# Nanobody edits against a Lentisphaeria response regulator

The target was a response regulator from a Lentisphaeria bacterium.

Target sequence: MDVVIVDDALLIQMHLKSFFKNVMKYNVVATGNDGIAAVELYKDFKPDLLTLDLSMPNKNGTDALREILEFDPKARVIICSAITDANKITETLNMGACCYIKKPLIFSDPEYILQIKEDIAEALED

Starting nanobody, numbered sequentially along the chain: QVQLVESGGGLVQAGGSLRLSCAASRSIRSFRSIGWYRQAPGKQRELVADILSSTFLNYADSVKGRFTIARDNAKNTAYLQMNSLKPEDTAVYYCNAVPRRSRGEQLWGQGTQVTVSS

In silico complex, binder last:
């Protein structure tokens, strides 16, 4: 599986890259740091999965999600965000995001890693 | 045709508890989310709680600390445990599910009445 990671925080990019490579055994093909990059990288790579932060400069994650799904209605986008507003979270899922992962990413905890792995695998089931 | 069937509603005194069930006619793992909305007379339908993943349960501020949502994948059932009920919790409670890979599609149960007397 090919993955694109989009987040404006370098530390988050590094944690997600390590998780996808080492835990999920997926191929991270690109990383980006804003909503413009999210749309461009999706179009360029057409990855099996894109992770997307909502709180980014330039083009916010919600606008990027809308544009990606307009381009490819079958796109599999996982939201990875610190936002905890229940209505905002529900909005992104109703737009077509396949999963929502709440920050912080507790990758120091093996049980948390297993739960996230299972959540992602479940969200990607056809 | 996926069906969501609610049960467990009824009349309860303030301070009491109820447990709602939502049985799905297919695997609830096939849903991106499953949860509960409610609608009081003359008001808009509002989110109560939903399950977004095994690591992410989502609650409206008005019910945090009083309501607990859970799912049982083996029984294809979601549950809403409602404790410390207040008269303002009186509403029709609807089960809601969002299928994976849908864009804007939502599935609704027919609702179950919860009435909290003072």
């Amino acid at each position: 599986m090919d993955v694109v990671i989009v987040d404006d925080a370098l530390l988050i990019q590094m944690h997600l890259k390590s998780f996808f490579k080492n835990v999920m055994k997926y191929n991270v093909v690109a990383t980006g740091n804003d909503g413009i990059a999210a749309v461009e990288l999706y179009k360029d790579f057409k990855p099996d999965l894109l992770t997307l932060d909502l709180s980014m400069p330039n083009k916010n994650g919600t606008d990027a999600l809308r544009e990606i799904l307009e381009f490819d209605p079958k796109a599999r986008v996982i939201i990875c965000s610190a936002i905890t507003d229940a209505n905002k979270i529900t909005e992104t899922l109703n737009m077509g995001a396949c999963c929502y992962i709440k920050k912080p990413l507790i990758f120091s905890d093996p049980e948390y890693i297993l739960q996230i792995k299972e959540d992602i695998a479940e969200a990607l089931e056809d | 045709q996926v069906q969501l069937v609610e049960s467990g509603g009824g009349l309860v005194q303030a301070g009491g508890s109820l447990r709602l069930s939502c049985a799905a006619s297919r695997s609830i793992r096939s849903f991106r989310s499953i949860g509960w909305y409610r609608q009081a007379p003359g008001k808009q339908r509002e989110l109560v709680a939903d399950i977004l993943s095994s690591t992410f349960l989502n609650y409206a501020d008005s019910v945090k600390g009083r309501f607990t949502i859970a799912r049982d994948n083996a029984k294809n059932t979601a549950y809403l445990q409602m404790n410390s009920l207040k008269p303002e919790d009186t509403a029709v409670y609807y089960c809601n599910a969002v299928p994976r890979r849908s864009r804007g599609e939502q599935l609704w149960g027919q609702g179950t009445q919860v009435t909290v007397s003072s």

All structures and effects on binding were computed, and none was measured.

## Mutant 1: p.Arg32Asp, p.Phe56Tyr, p.Tyr59Phe

Combining p.Arg32Asp in CDR1 with p.Phe56Tyr and p.Tyr59Phe in CDR2 made the starting nanobody less likely to bind, by the model. Arg32 had hydrogen-bonded to the target backbone at Leu93, Gly96 and Ala97, Phe56 had rested against Ile89, Tyr100 and Lys102, and Tyr59 had grazed Ala86. The mutant could not be placed reliably, and no single edit could be blamed.

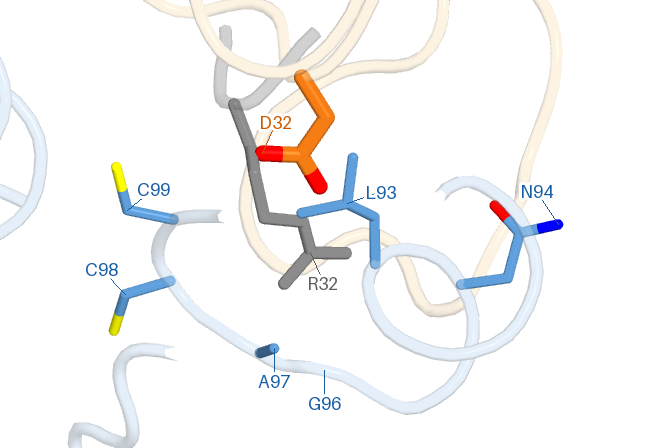
The p.Arg32Asp site, with the old side chain gray, the new one orange, and target residues including Leu93, Gly96 and Ala97 blue. These views use one predicted model apiece and draw its polar contacts as dashes; a bond that most other predictions lack is treated as absent in the text.

## Mutant 2: p.Arg32Leu

With p.Arg32Leu alone, the modelled interaction got weaker than that of the starting design. Leucine could not donate arginine's side-chain hydrogen bonds to the target backbone, but without a dependable pose the cause remained uncertain.

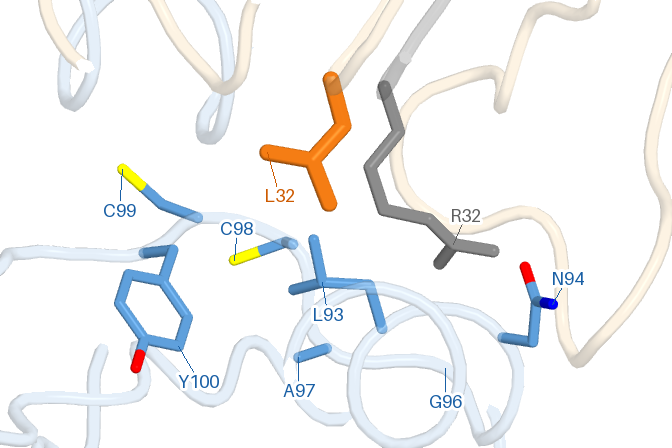
The p.Arg32Leu edit beside target Leu93, Gly96, Ala97 and Cys98.

## Mutant 3: p.Leu52Ile, p.Thr55Val, p.Arg100Leu

The CDR2 edits p.Leu52Ile and p.Thr55Val, together with p.Arg100Leu in CDR3, weakened the modelled interaction. In the starting design, Leu52 had touched target Ile89 and Leu93, Thr55 had hydrogen-bonded to Asp119, and Arg100 had formed a salt bridge with Glu122. Removing a hydroxyl and a positive charge opposite these acids may have hurt, although no trustworthy pose emerged to show it.

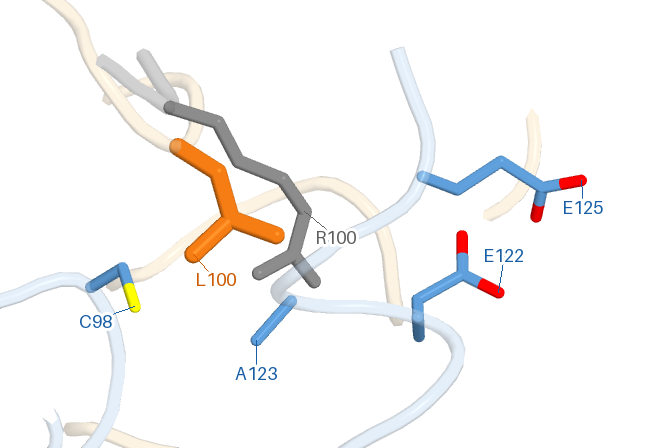
The p.Arg100Leu edit near target Cys98, Glu122, Ala123 and Glu125.

## Mutant 4: p.Arg32Tyr, p.Ser54Tyr, p.Phe56His

A mutant carrying p.Arg32Tyr, p.Ser54Tyr and p.Phe56His was less likely to bind than the start, by the model. Bulky rings replaced Arg32 and the small CDR2 Ser54, a hydrogen-bond partner of target Asp119, while a more polar ring replaced Phe56. The binding geometry was too uncertain to interpret.

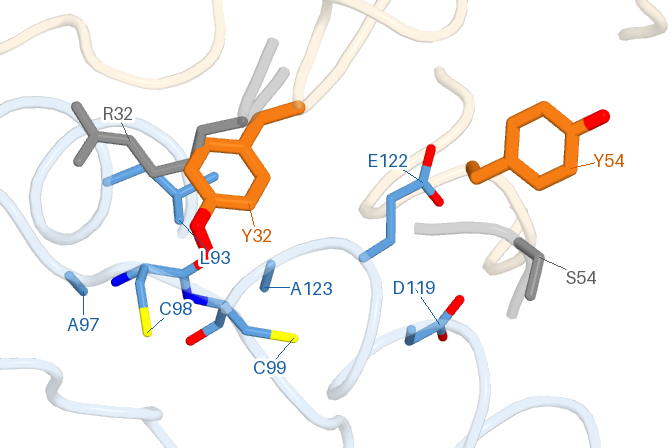
The p.Arg32Tyr and p.Ser54Tyr edits with target Leu93, Cys98, Asp119 and Glu122.

## Mutant 5: p.Arg32Ala

With p.Arg32Ala, the modelled interaction got much stronger, and this mutant became the current lead. Ala32 gave up arginine's hydrogen bonds and kept only the packing against target Leu93. Elsewhere, binder Thr55 gained contact with target Tyr112, Phe56 with Thr84, and Val98 with Leu93, while Leu52 left Leu93 and Asn58 lost its hold on Ala86.

Since leucine had not helped, small size seemed more important than hydrophobicity, perhaps because it let the neighboring loops settle differently.

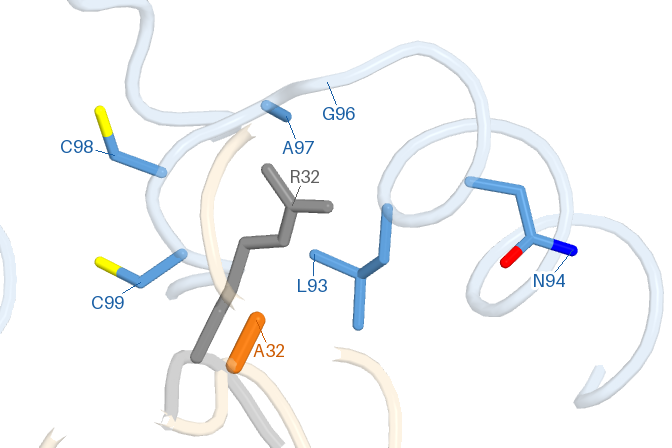
The p.Arg32Ala edit facing target Leu93, Gly96, Ala97 and Cys98.

## Mutant 6: p.Phe56Tyr, p.Arg101Phe, p.Gln106Ser

Adding p.Phe56Tyr and the CDR3 edits p.Arg101Phe and p.Gln106Ser made the current lead much less likely to bind, by the model. Tyr56 gained a hydrogen bond to the target backbone at Thr84, and Phe101 removed a positive charge beside target Arg76. However, Ser106 hardly reached target Asn94, and binder Thr55 lost its hydrogen bonds to Asp119. The separate contributions of the edits were unresolved.

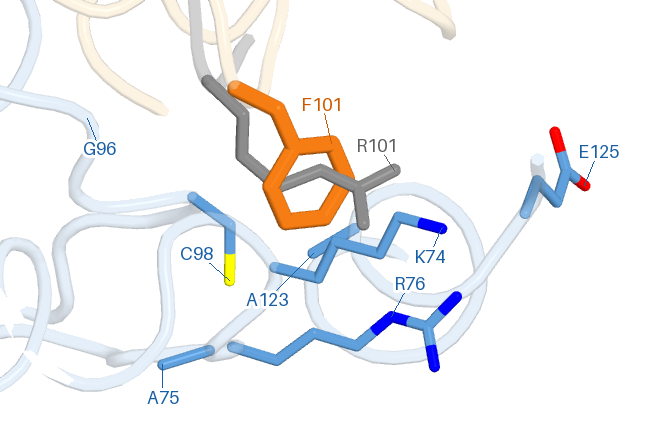
The p.Arg101Phe edit among target residues including Arg76 and Cys98.

## Mutant 7: p.Asn58Ile

After p.Asn58Ile in CDR2, the modelled interaction was about the same, and the edit was not kept. Asn58 had only brushed target Thr84, Ala86 and Ile89, and isoleucine stayed similarly distant from Thr84 and Ile89, consistent with a peripheral position.

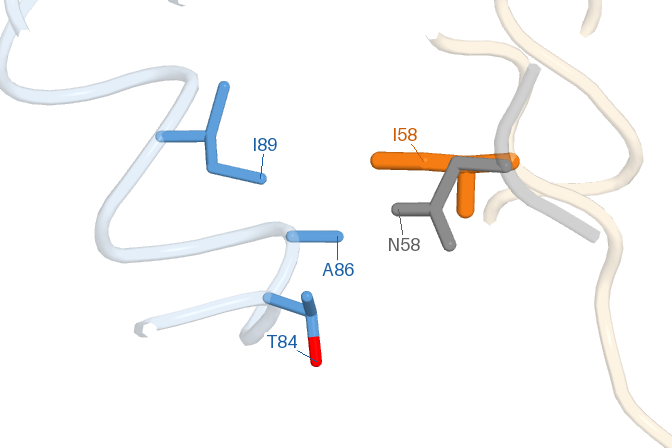
The p.Asn58Ile edit with target Thr84, Ala86 and Ile89.

## Mutant 8: p.Ser33Ala

The CDR1 edit p.Ser33Ala made the modelled interaction much weaker. Both side chains made only marginal contact with target Leu93, so the contacts did not explain the result. The serine hydroxyl may have supported the nanobody's own loop structure.

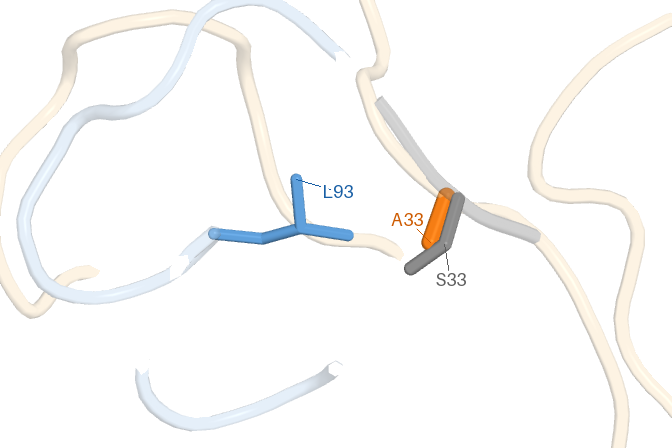
The p.Ser33Ala edit next to target Leu93.

## Mutant 9: p.Thr55Ile

With p.Thr55Ile, the nanobody was far less likely to bind, by the model. Isoleucine still lay against target Tyr112, Gln115 and Ile116 but lost the hydrogen bonds to Asp119. Its neighbor Phe56 shifted from target Thr84, Ile89 and Tyr100 toward Ile101 and Ile116, suggesting that the larger, nonpolar side chain disturbed the seating of CDR2.

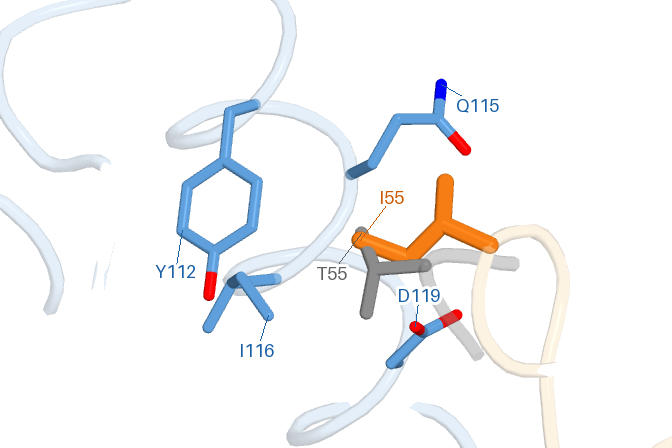
The p.Thr55Ile edit against target Tyr112, Gln115, Ile116 and Asp119.

## Mutant 10: p.Gln106Glu

Introducing p.Gln106Glu left the modelled interaction far weaker. Glutamate preserved the contact with target Asn94, yet binder Ser53 lost its packing against Asp119 and Thr55 its hydrogen bonds to that residue. Extra negative charge may have been unwelcome on this acidic target, but the local contact offered no explanation.

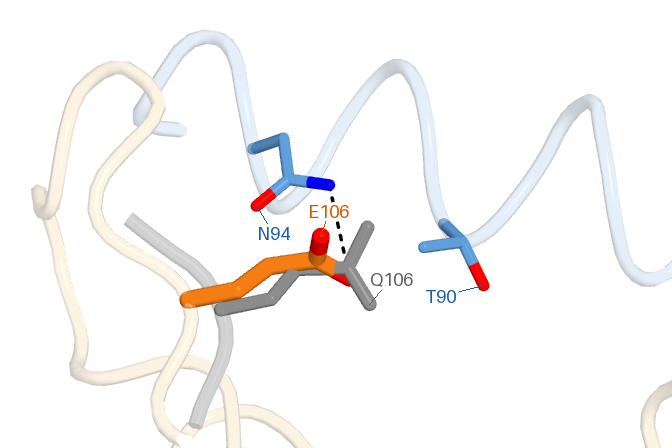
The p.Gln106Glu edit near target Thr90 and Asn94.

## Mutant 11: p.Ser54Asn

The p.Ser54Asn mutant was less likely to bind than the current lead, by the model. Serine had hydrogen-bonded to target Asp119 through both backbone and side chain. Asparagine kept only the side-chain bond, possibly because its geometry displaced the backbone.

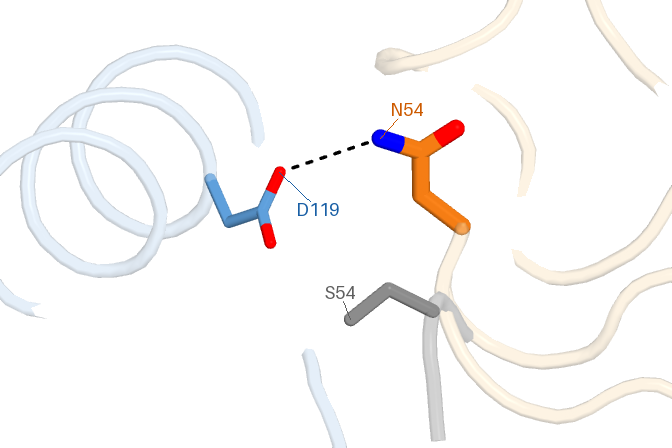
The p.Ser54Asn edit at target Asp119, with the old binder laid onto the new pose.

## Mutant 12: p.Ser54Arg

With p.Ser54Arg, the modelled interaction got stronger, and the edit joined p.Arg32Ala in the current lead. Arg54 retained the backbone hydrogen bond to target Asp119, lay along Gln115, Glu118 and Asp119, and formed salt bridges with Glu118, Asp119 and Glu122. A long, positively charged side chain appeared well matched to this acidic helix face.

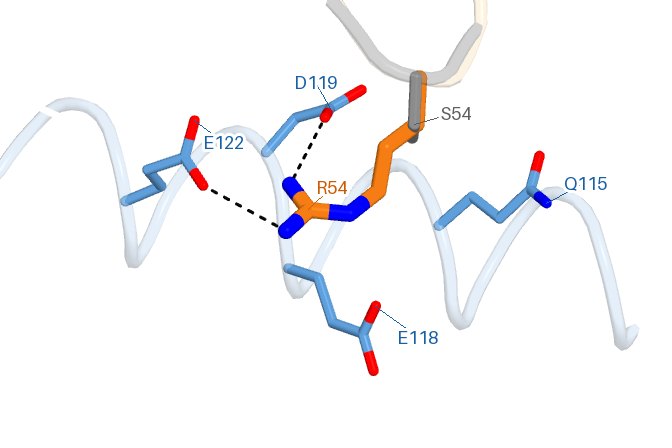
The p.Ser54Arg edit alongside target Gln115, Glu118, Asp119 and Glu122.

## Mutant 13: p.Ser53Ile

The CDR2 edit p.Ser53Ile made the current lead much less likely to bind, by the model. Serine had hydrogen-bonded to target Asp119, whereas isoleucine contacted Leu93 and Cys99 instead. Binder Arg54 also exchanged its packing against Gln115 and Glu118 for Glu122. The new hydrophobic contacts apparently could not replace a small polar anchor.

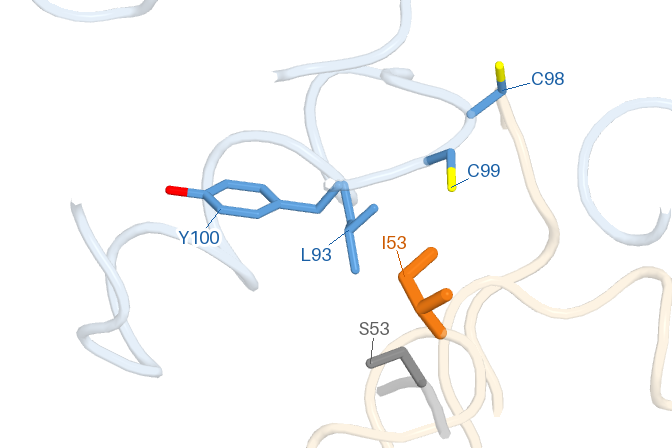
The p.Ser53Ile edit near target Leu93 and Cys99, with the old binder superimposed on the new pose.

## Mutant 14: p.Arg29Asn, p.Arg54Lys, p.Arg103Phe

Together, p.Arg29Asn in CDR1, p.Arg54Lys in CDR2 and p.Arg103Phe in CDR3 made the modelled interaction much weaker. Asn29 lost the salt bridges to target Glu122 and Glu125, and Lys54, despite its charge, reproduced none of those made by Arg54. Phe103 traded hydrogen bonds to the target backbone at Leu69 and Met95 for a backbone bond with Asn94. Lost charge pairing was a plausible cause, though no edit was tested alone.

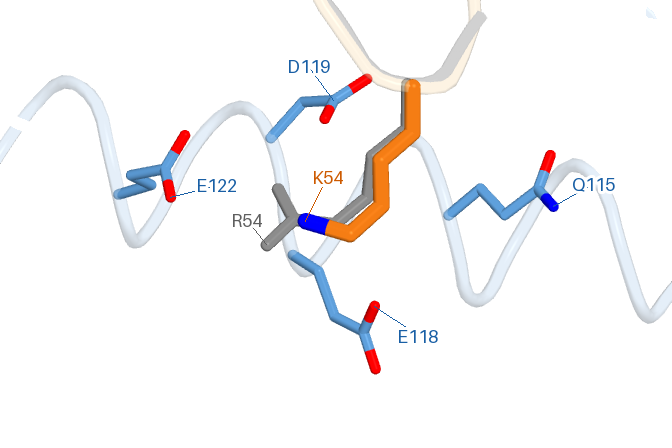
The p.Arg54Lys edit opposite target Gln115, Glu118, Asp119 and Glu122.

## Mutant 15: p.Gln106Trp

With p.Gln106Trp, the design was less likely to bind, by the model. Gln106 scarcely met target Thr90 and Asn94 in the current lead, while tryptophan pressed against both and hydrogen-bonded to Asn94. These added contacts did not account for the decline.

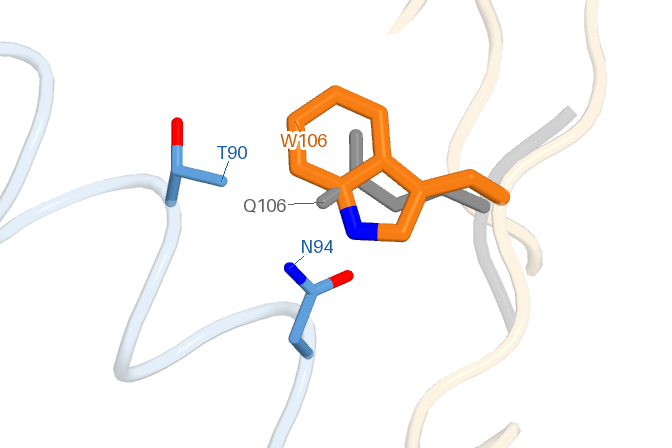
The p.Gln106Trp edit beside target Thr90 and Asn94.

## Mutant 16: p.Leu52Ser

After p.Leu52Ser, the modelled interaction got weaker. Serine touched target Leu93 in place of Ile89. Binder Asp50 and Asn58 gained hydrogen bonds, but Ala32 moved from target Leu93 to Cys98, and Ser53 and Thr55 loosened their grip on Asp119. A larger hydrophobic residue at position 52 may have helped hold CDR2 in place.

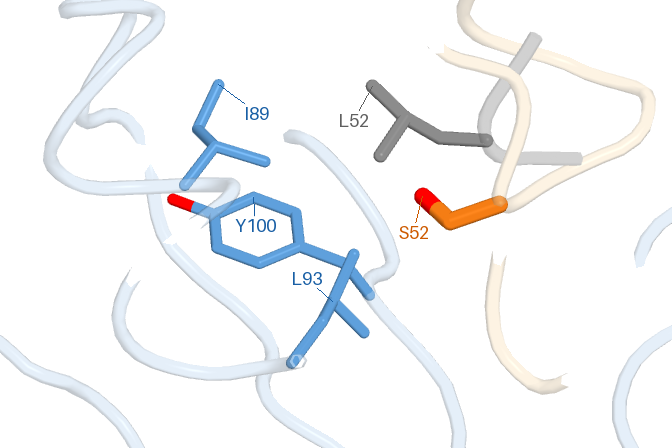
The p.Leu52Ser edit with target Ile89, Leu93 and Tyr100.

## Mutant 17: p.Phe56Trp

The p.Phe56Trp mutant was far less likely to bind, by the model. Tryptophan kept phenylalanine's target partners, Thr84, Ile89, Tyr100 and Lys102, and added Ile101. However, framework Leu47 left target Ala86, and hydrogen bonds from binder Thr55 to Asp119 and from Asn58 to Thr84 disappeared. The larger ring may have pushed nearby parts of the nanobody away.

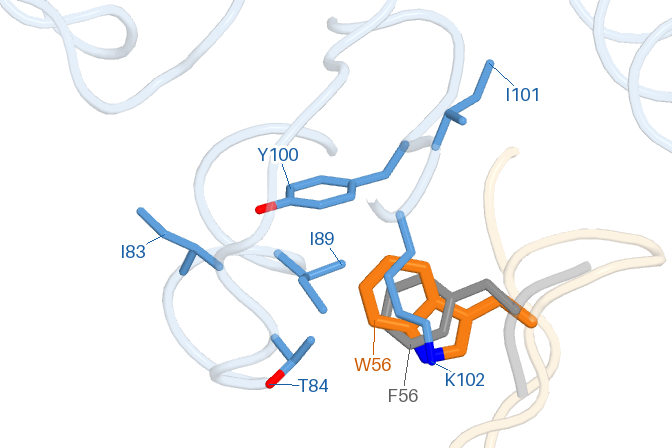
The p.Phe56Trp edit among target Thr84, Ile89, Tyr100, Ile101 and Lys102.

## Mutant 18: p.Leu52Ile, p.Val98Ile, p.Arg103Pro

Combining p.Leu52Ile with the CDR3 edits p.Val98Ile and p.Arg103Pro made the modelled interaction stronger, and all three entered the current lead. Ile52 reached target Tyr100 as well as Ile89, and Ile98 reached Thr90 as well as Leu93. Pro103 rested against target Met95, giving up arginine's hydrogen bonds.

Binder Thr55 lost a hydrogen bond to target Asp119, and Arg101 lost those to the backbone of Ala123 and Glu125. Broader nonpolar packing may have outweighed these losses, but the gain could be credited only to the combination.

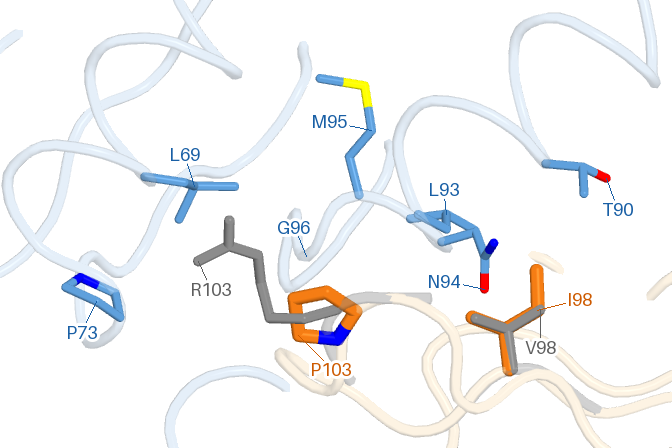
The p.Arg103Pro and p.Val98Ile edits with target Leu69, Thr90, Leu93 and Met95.

## The design with p.Arg32Ala, p.Leu52Ile, p.Ser54Arg, p.Val98Ile and p.Arg103Pro

Mutant 18 was the best design overall and, by the model, was much more likely to bind than the starting nanobody. Its interface was predicted with confidence.

Final sequence: QVQLVESGGGLVQAGGSLRLSCAASRSIRSFASIGWYRQAPGKQRELVADIISRTFLNYADSVKGRFTIARDNAKNTAYLQMNSLKPEDTAVYYCNAIPRRSPGEQLWGQGTQVTVSS

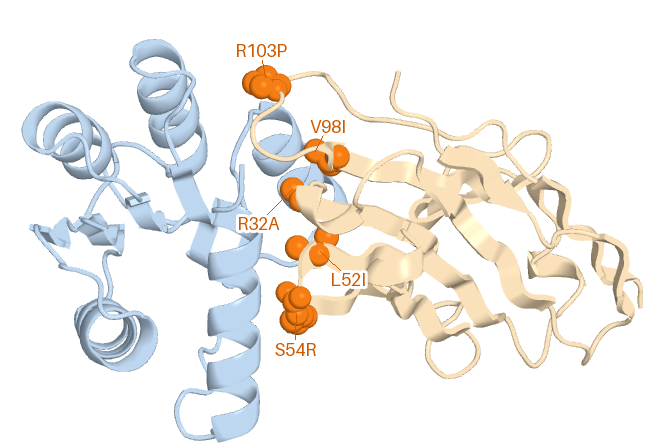
The whole final complex, with the target pale blue, the binder pale orange and the side chains that differ from the start as orange spheres.

## What the predictions favored for this target

The predictions favored positive charge facing the target's acidic patch of Glu118, Asp119, Glu122, Glu125 and Asp126. Binder Arg29, Arg54, framework Arg71, Arg100 and Arg101 supplied the salt bridges, although only the benefit of Arg54 was isolated. Small hydroxyl-bearing residues suited the adjacent positions, with Ser53 bonding to target Asp119 and Thr55 fitting against Tyr112, Gln115 and Ile116.

The target's hydrophobic surface around Ile89, Leu93 and Tyr100 favored nonpolar side chains of matching size: alanine at binder position 32, phenylalanine at 56 and, as a set, isoleucines at 52 and 98 with proline at 103 against Met95. Binder Leu47 on target Ala86 and a backbone hydrogen bond from Gly104 to Asn94 completed the interface.

The changes to avoid, as predicted, were leucine at 32, isoleucine at 53 or 55, asparagine at 54, serine at 52 and tryptophan at 56. Ser33 and Gln106 were best left alone despite their sparse contacts, and extra contacts from a bigger side chain did not by themselves mean a stronger modelled interaction.